Student: The target is a DUF4242 domain-containing protein from an unclassified Bosea, possibly just one domain of it: MLVRLDRATLKRMKRDARVVFPGVCHAQALEAMARGLGASSFNELRDFGRNYGAILWDSDDSEADKFLRIRGASAQPGGLANLVKGHVIDHEAVPGFDVWIRASGARAGANCVK

The starting design is a 71-residue minibinder: SRRAEILAILEGYPTPEEKIEVLRQIRVDLAREGLEAISDPSKSREERRRLRREYNRALPIASDILRRVAA

The two are predicted to dock like this:
């Protein structure tokens, strides 16, 4: 699935990460979320949001679960699927999202990422 | 490498405006291809995970080149 990472979506997901990934601090919940979605860190996930507005996810929670297990924690039932619910773009929506990303990428890039 | 492949494509487009439009189309194509690859039921979980990583690595590269061309 293609998961939206625009600013509003990331803000909502950051808040919800505390619920989905209990038993760790907020920063670690954000890292678990990022690794589950296939980024190497939360900073990299934010870069996907700023630069592209989305990330590809194969519904595989294993990296989030590994990160939490090492820290003596586990995700709530449903895990990342519940976190991304309502933020998924399917194949049929990609053309409309691509128009939005092209416009957002130009404005986000001009926002002094240099 | 992915960066070299994209840069080679851009050599066919002399103006920055043409390069920017091609790069935007490359980003669209990468997103579609990646979504199709990780949704393919004929692929194993491990292969879909590998392809997910490959496409998620390629999108930031294309975006970085786009920023540099637009600068």
């Amino acid at each position: 699935m293609l998961v939206r990472l625009d600013r509003a979506t990331l803000k909502r997901m950051k808040r919800d990460a505390r619920v989905v990934f209990p038993g760790v601090c907020h920063a670690q919940a954000l890292e678990a979320m990022a690794r589950g979605l296939g980024a190497s860190s939360f900073n990299e996930l934010r870069d996907f949001g700023r630069n592209y507005g989305a990330i590809l996810w194969d519904s595989d929670d294993s990296e989030a679960d590994k990160f939490l297990r090492i820290r003596g924690a586990s995700a709530q039932p449903g895990g990342l699927a519940n976190l991304v619910k309502g933020h998924v773009i399917d194949h049929e929506a990609v053309p409309g999202f691509d128009v939005w990303i092209r416009a957002s990428g130009a404005r986000a890039g001009a926002n002094c990422v240099k | 490498s992915r960066r070299a492949e994209i840069l080679a494509i851009l050599e066919g487009y002399p103006t920055p405006e043409e390069k920017i439009e091609v790069l935007r189309q490359i980003r669209v194509d990468l997103a579609r291809e990646g979504l199709e690859a990780i949704s393919d039921p004929s692929k194993s979980r491990e292969e879909r995970r590998r392809l997910r990583r490959e496409y998620n690595r390629a999108l930031p590269i294309a975006s970085d080149i786009l920023r540099r061309v637009a600068a």

How does it sit?

Tutor: The structures and binding effects we discuss are all computed, not measured. The binder's second and third helices make the contacts. Its Leu35, Ile38, Arg52 and Asn56 gather around the target's strand residue Leu56, while its Leu59, Pro60, Ser63 and Arg67 follow a target helix bearing Phe48, Asn51 and Tyr52. This design is our first reference.

Student: What does Ile38→Val + Arg49→Lys do to the binder?

Tutor: Predicted affinity is about unchanged, so the reference stays. In helix 2, Ile38 touches the target's Leu56, Trp57 and Asp58; the shorter valine keeps only Asp58. In helix 3, lysine gains a salt bridge to the target's Glu63. The two effects may cancel.

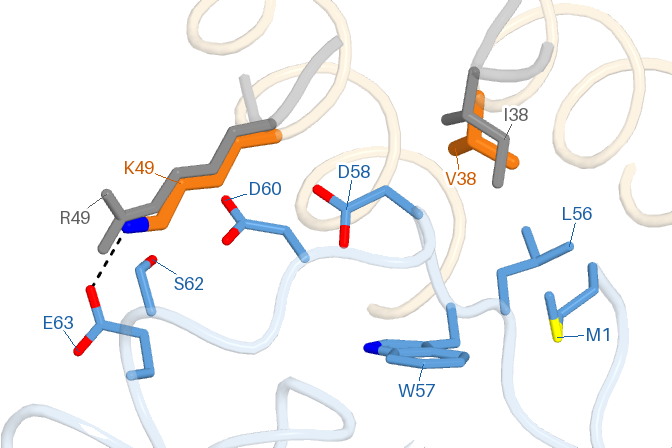
Ile38→Val + Arg49→Lys near the target's Leu56, Trp57, Asp58 and Glu63, with old side chains gray, new ones orange and target residues blue. Throughout, dashed lines are the polar contacts of just the one model drawn; the discussion ignores those that don't recur across predictions.

Student: And Arg32→Tyr + Asn56→Val?

Tutor: Predicted affinity falls sharply, and the mutant has no reliable placement. Arg32 only grazes the target, but Asn56 lies against the target's Phe48 and hydrogen-bonds to the backbone of its Leu56. Valine cannot make that bond, a plausible cause, though the mutations aren't separated.

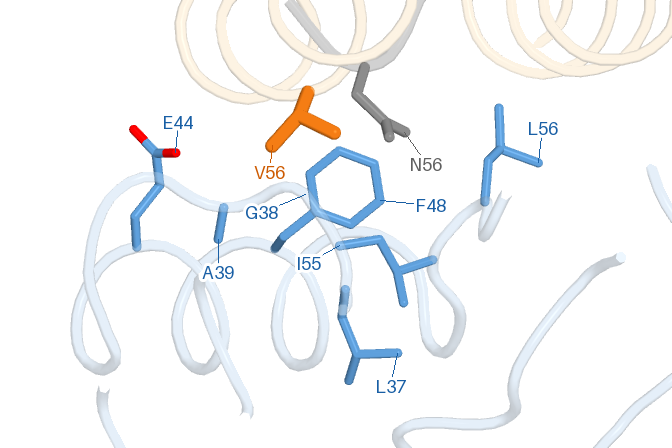
Asn56→Val with the target's Phe48, Ile55 and Leu56.

Student: What about Ile38→Glu?

Tutor: It is predicted to impair binding, leaving the docking uncertain. Glutamate would bring a negative charge beside the target's Asp58 and suit Leu56 and Trp57 less well than a nonpolar side chain.

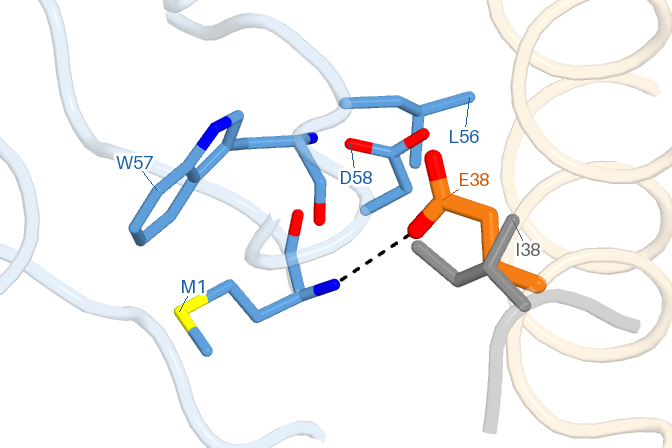
Ile38→Glu beside the target's Leu56, Trp57 and Asp58.

Student: How does Arg49→Tyr + Arg67→Asn fare?

Tutor: The calculation rates it about level, and it isn't kept. Tyrosine rests on the target's Glu63, where arginine merely skirted nearby residues. Asn67 gives up the hydrogen bond to the target's Asn51, so that bond seems dispensable or is compensated.

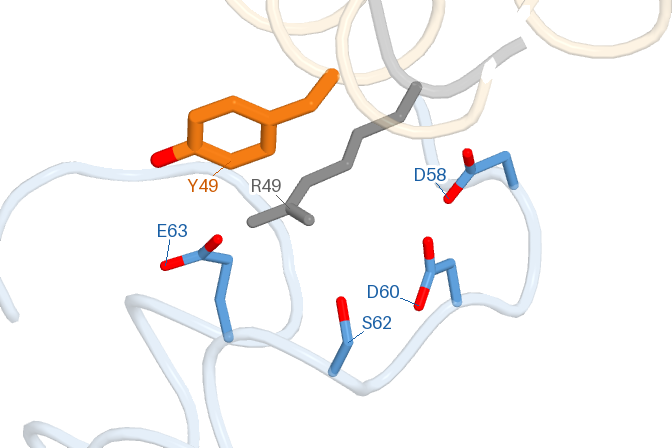
Arg49→Tyr near the target's Asp60, Ser62 and Glu63.

Student: And Glu36→Gln + Ile38→Gln?

Tutor: That is a predicted loss, with no dependable binding mode. In the reference, Glu36 touches the target's His91 and makes a backbone hydrogen bond with it. Position 38 again turns polar, this time without charge, which may spoil its packing, although Gln36 could contribute.

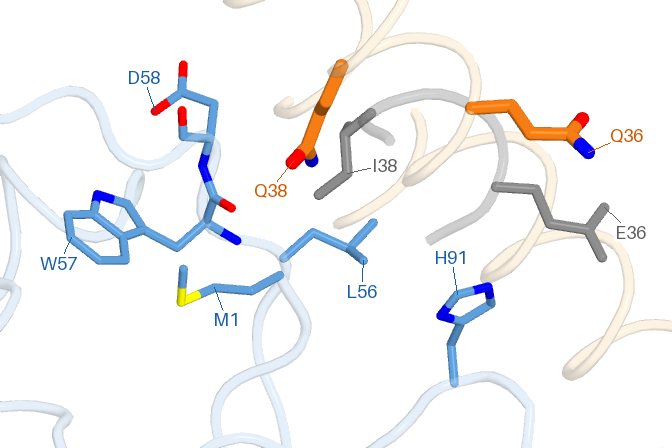
Glu36→Gln + Ile38→Gln with the target's His91, Leu56 and Trp57.

Student: What happens with Leu59→Lys?

Tutor: It is strongly disfavored by the calculation, which finds no convincing arrangement. Leu59, in helix 3, lies against the target's Tyr52. Lysine probably trades a good hydrophobic contact for a charge that is costly to bury.

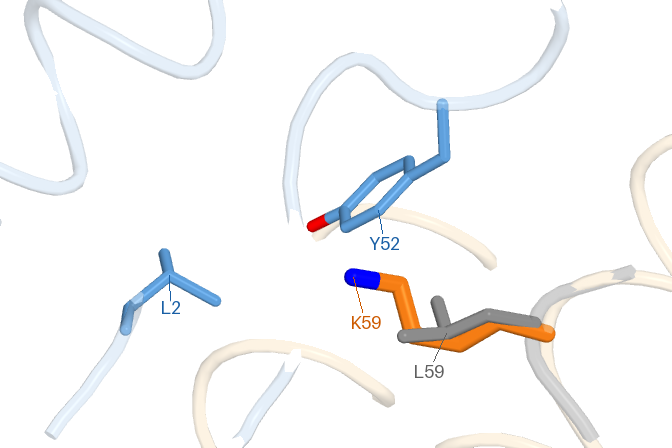
Leu59→Lys laid onto the reference pose, near the target's Leu2 and Tyr52.

Student: And Asn56→Leu + Ala71→Gln?

Tutor: A large predicted loss follows, and the pose becomes uncertain. Ala71, at the binder's tip, has no stable target contact, so suspicion falls on position 56. Leucine is close to asparagine in size but cannot hydrogen-bond to the target's strand.

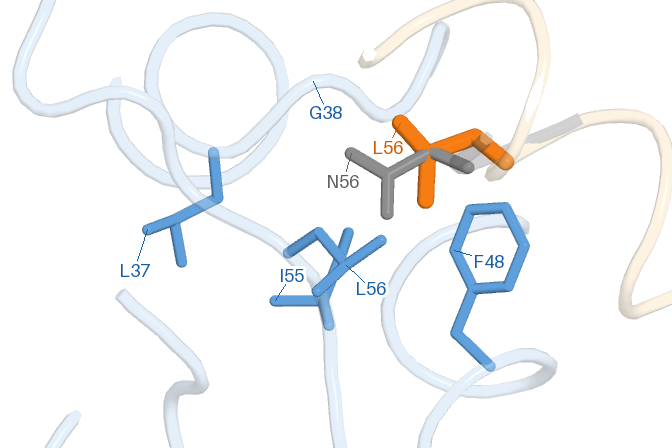
Asn56→Leu among the target's Leu37, Phe48, Ile55 and Leu56.

Student: What about Arg45→Gln + Arg48→Leu?

Tutor: Predicted affinity falls, and no clear pose emerges. These helix 3 arginines only brush the target's Asp60 and Asp58, respectively. Charge acts at a distance, though, so removing two positive charges near an acidic loop may matter.

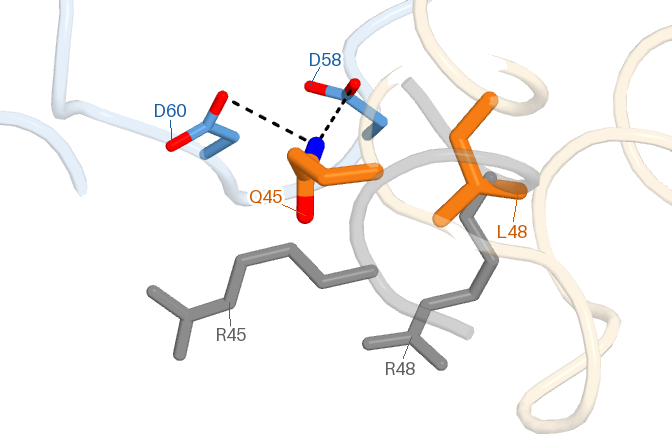
Arg45→Gln + Arg48→Leu near the target's Asp58 and Asp60.

Student: And Arg48→Asp alone?

Tutor: It is predicted to diminish binding greatly, again without a trustworthy pose. Arginine's faint contact hardly explains that, but reversing the charge could turn attraction to the target's Asp58 into repulsion.

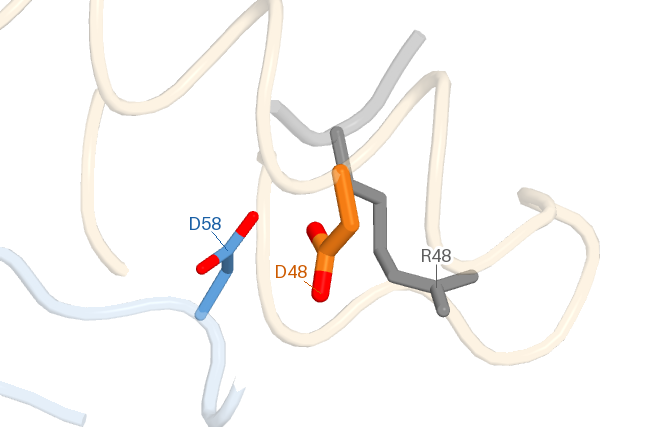
Arg48→Asp laid onto the reference pose, near the target's Asp58.

Student: How about Gly34→Asn + Leu35→Val?

Tutor: The calculation heavily disfavors it and cannot settle on a placement. In helix 2, Gly34 just skims the target's Leu56, while Leu35 reaches its Met1, Leu56 and His91. Asparagine might crowd the interface, or valine might fall short.

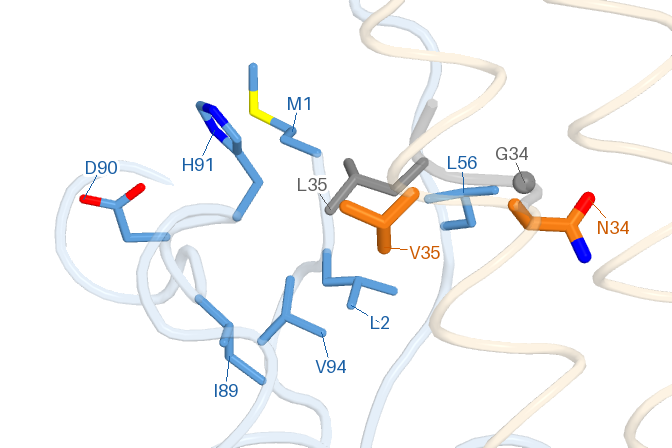
Gly34→Asn + Leu35→Val with the target's Met1, Leu56 and His91.

Student: And Arg49→Thr + Asn56→Leu?

Tutor: Predicted affinity drops steeply, with no credible docking. Position 49 makes only marginal contacts and has accepted other residues. Leu at binder position 56 now appears in two mutants with large predicted losses, pointing toward the missing hydrogen bond.

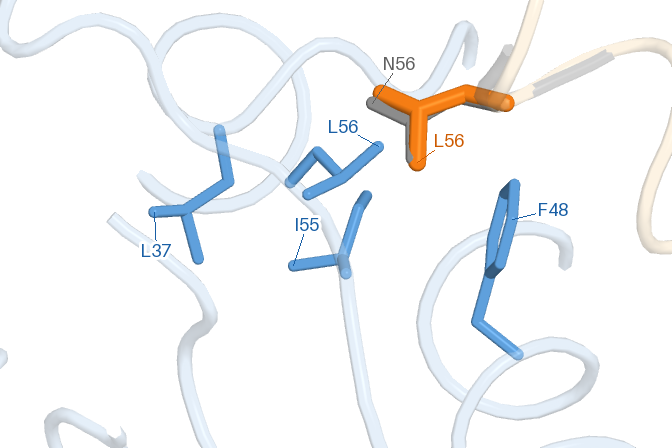
Asn56→Leu laid onto the reference pose, with the target's Phe48, Ile55 and Leu56.

Student: What does Glu21→Arg + Glu46→Ala do?

Tutor: It is predicted to improve binding and becomes the reference. Glu21, in helix 2, loses its salt bridge to the target's Arg102, and neither new residue makes a lasting contact. The binder shifts, however: its Arg24 pairs with the target's Asp98, and its Tyr55 meets the target's Leu56. Removing two acids may suit the target's acidic patches, but neither mutation can be credited alone.

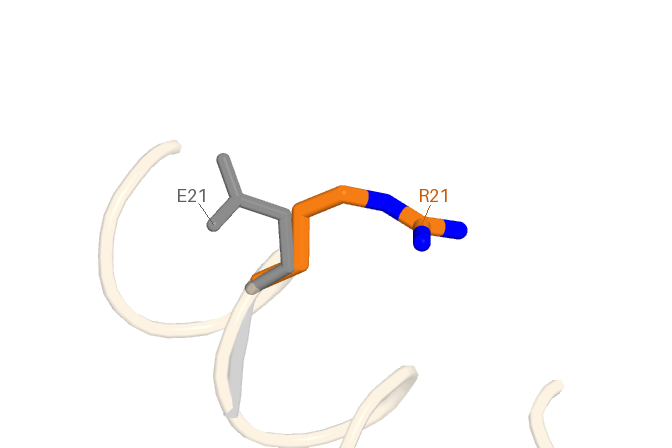
Glu21→Arg, with the old binder laid onto the new pose and no target residue close enough to draw.

Student: From there, Arg32→Met + Asn56→Gln?

Tutor: That gives a large predicted loss and an unresolved pose. In the reference, Arg32 touches the target's His91, and Asn56 sits against the target's Phe48, Ile55 and Leu56. Glutamine keeps the amide but adds a carbon, so the backbone hydrogen bond may need asparagine's exact reach. Met32 could share the blame.

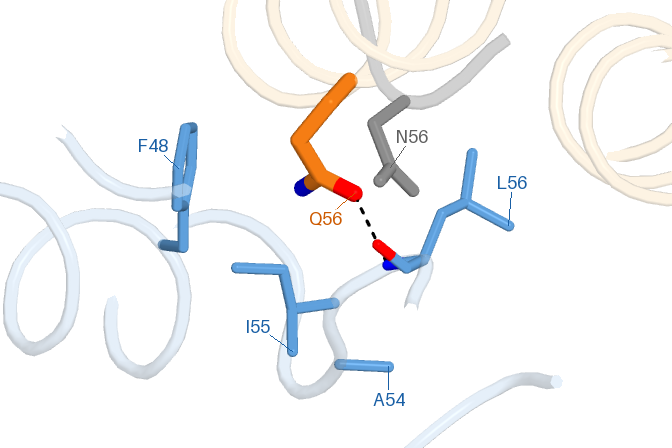
Asn56→Gln with the target's Phe48, Ile55 and Leu56.

Student: And Glu54→Gln + Pro60→Asn?

Tutor: Predicted affinity rises markedly, making this the reference. Both lie in helix 3, where position 54 stays clear of the target. Asn60 keeps proline's contact with the target's Phe48 and adds packing and a hydrogen bond with its Asn51, as the pose shifts again. Replacing proline may also steady the helix. Position 60 is the likelier source, though losing another acid could help.

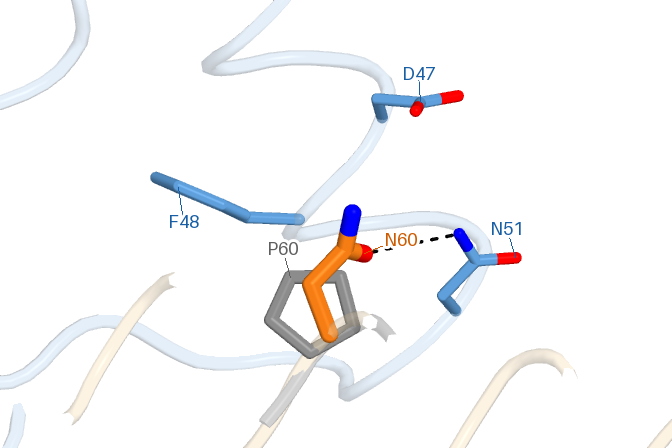
Pro60→Asn, with the old binder laid onto the new pose, near the target's Asp47, Phe48 and Asn51.

Student: What about Arg45→Pro?

Tutor: It is favored by the calculation and is carried forward. By now Arg45 has a salt bridge to the target's Asp60, whereas proline scarcely touches that loop. The binder's Arg32 also loses a salt bridge to the target's Asp98, so contacts don't explain the predicted gain. Proline is often comfortable near a helix's start and might stiffen helix 3 there.

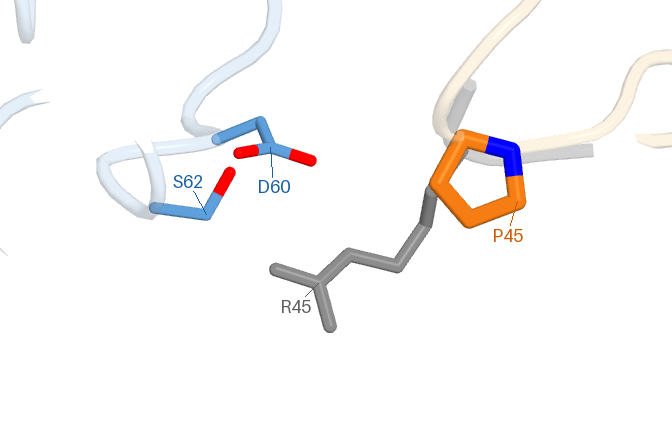
Arg45→Pro near the target's Asp60 and Ser62.

Student: And Arg48→Ile + Arg67→Tyr?

Tutor: The pair is predicted to impair binding, so the reference stands. Isoleucine packs against the target's Asp58, and tyrosine exchanges the hydrogen bond to its Asn51 for contacts with its Gly109 and Ala110. Since an earlier mutant tolerated losing that bond, the missing charge at position 48 is a reasonable suspect.

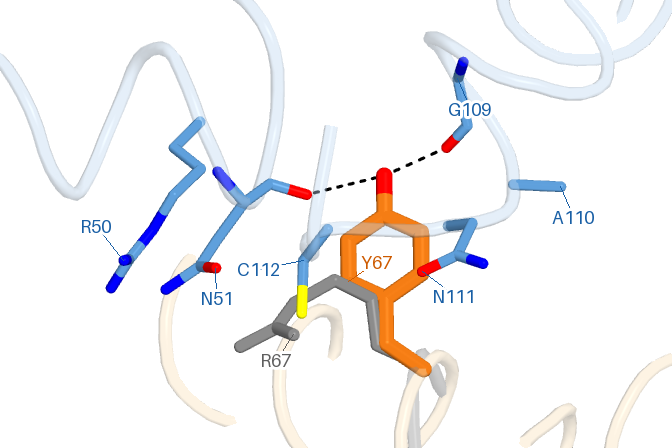
Arg67→Tyr, with the old binder laid onto the new pose, near the target's Asn51, Gly109 and Ala110.

Student: How does Arg52→Tyr fare?

Tutor: Predicted affinity falls a long way. From helix 3, Arg52 forms a salt bridge with the target's Asp58 and hydrogen-bonds to the backbone of its Gly36 and Asp60. Tyrosine bonds to the target's Gly38 backbone instead and touches its Leu56 and Trp57, but the binder shifts and its Ile38 loses both those residues. The ring apparently cannot replace arginine's charged network.

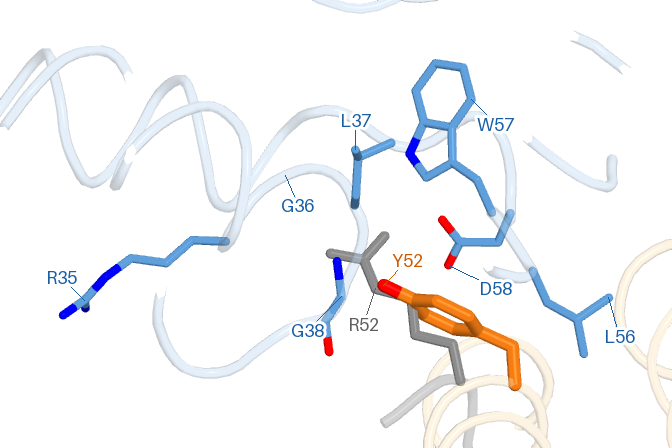
Arg52→Tyr with the target's Gly36, Gly38, Leu56, Trp57 and Asp58.

Student: And Ala31→Leu?

Tutor: Predicted binding hardly moves, and the mutation isn't adopted. Alanine, in helix 2, makes only glancing contacts, while leucine reaches the target's Leu2, Leu56 and His91. There seems to be room, but filling it brings no clear benefit.

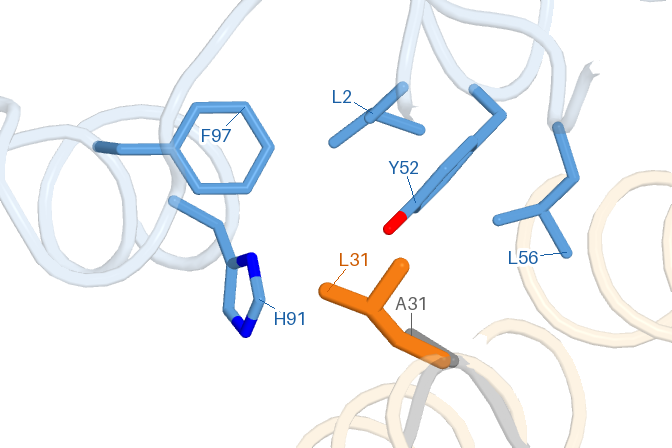
Ala31→Leu, with the old binder laid onto the new pose, near the target's Leu2, Leu56 and His91.

Student: Which design comes out best overall?

Tutor: The one carrying Glu21→Arg + Arg45→Pro + Glu46→Ala + Glu54→Gln + Pro60→Asn. It is predicted to bind far better than the start, with a confidently modelled interface.

Its sequence is: SRRAEILAILEGYPTPEEKIRVLRQIRVDLAREGLEAISDPSKSPAERRRLRRQYNRALNIASDILRRVAA

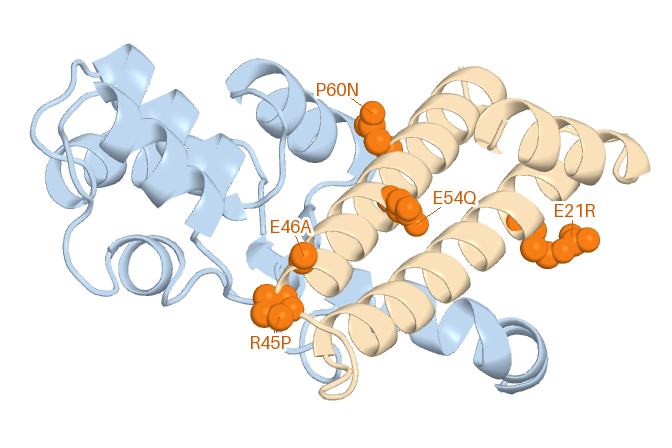
The final complex, with the target pale blue, the binder pale orange and side chains that differ from the start as orange spheres.

Student: So what does this target want from a binder?

Tutor: The predictions favor nonpolar side chains at binder positions 35, 38 and 59, around the target's Leu56 and Tyr52. They also favor short amides: Asn56 bonding to the target's strand backbone, and Asn60 to its Asn51. Every mutant replacing Asn56 shows a large predicted loss, although each carries a second mutation.

Toward the target's acidic loop at Asp58 and Asp60, they favor arginine at binder position 52 and probably 48. Not every salt bridge is needed: proline is preferred at 45, and position 49 tolerates lysine or tyrosine in the pairs tried.

They disfavor acids at binder positions 38 and 48, lysine at 59 and tyrosine at 52. Extra packing alone, as with Leu31, brings no clear predicted gain.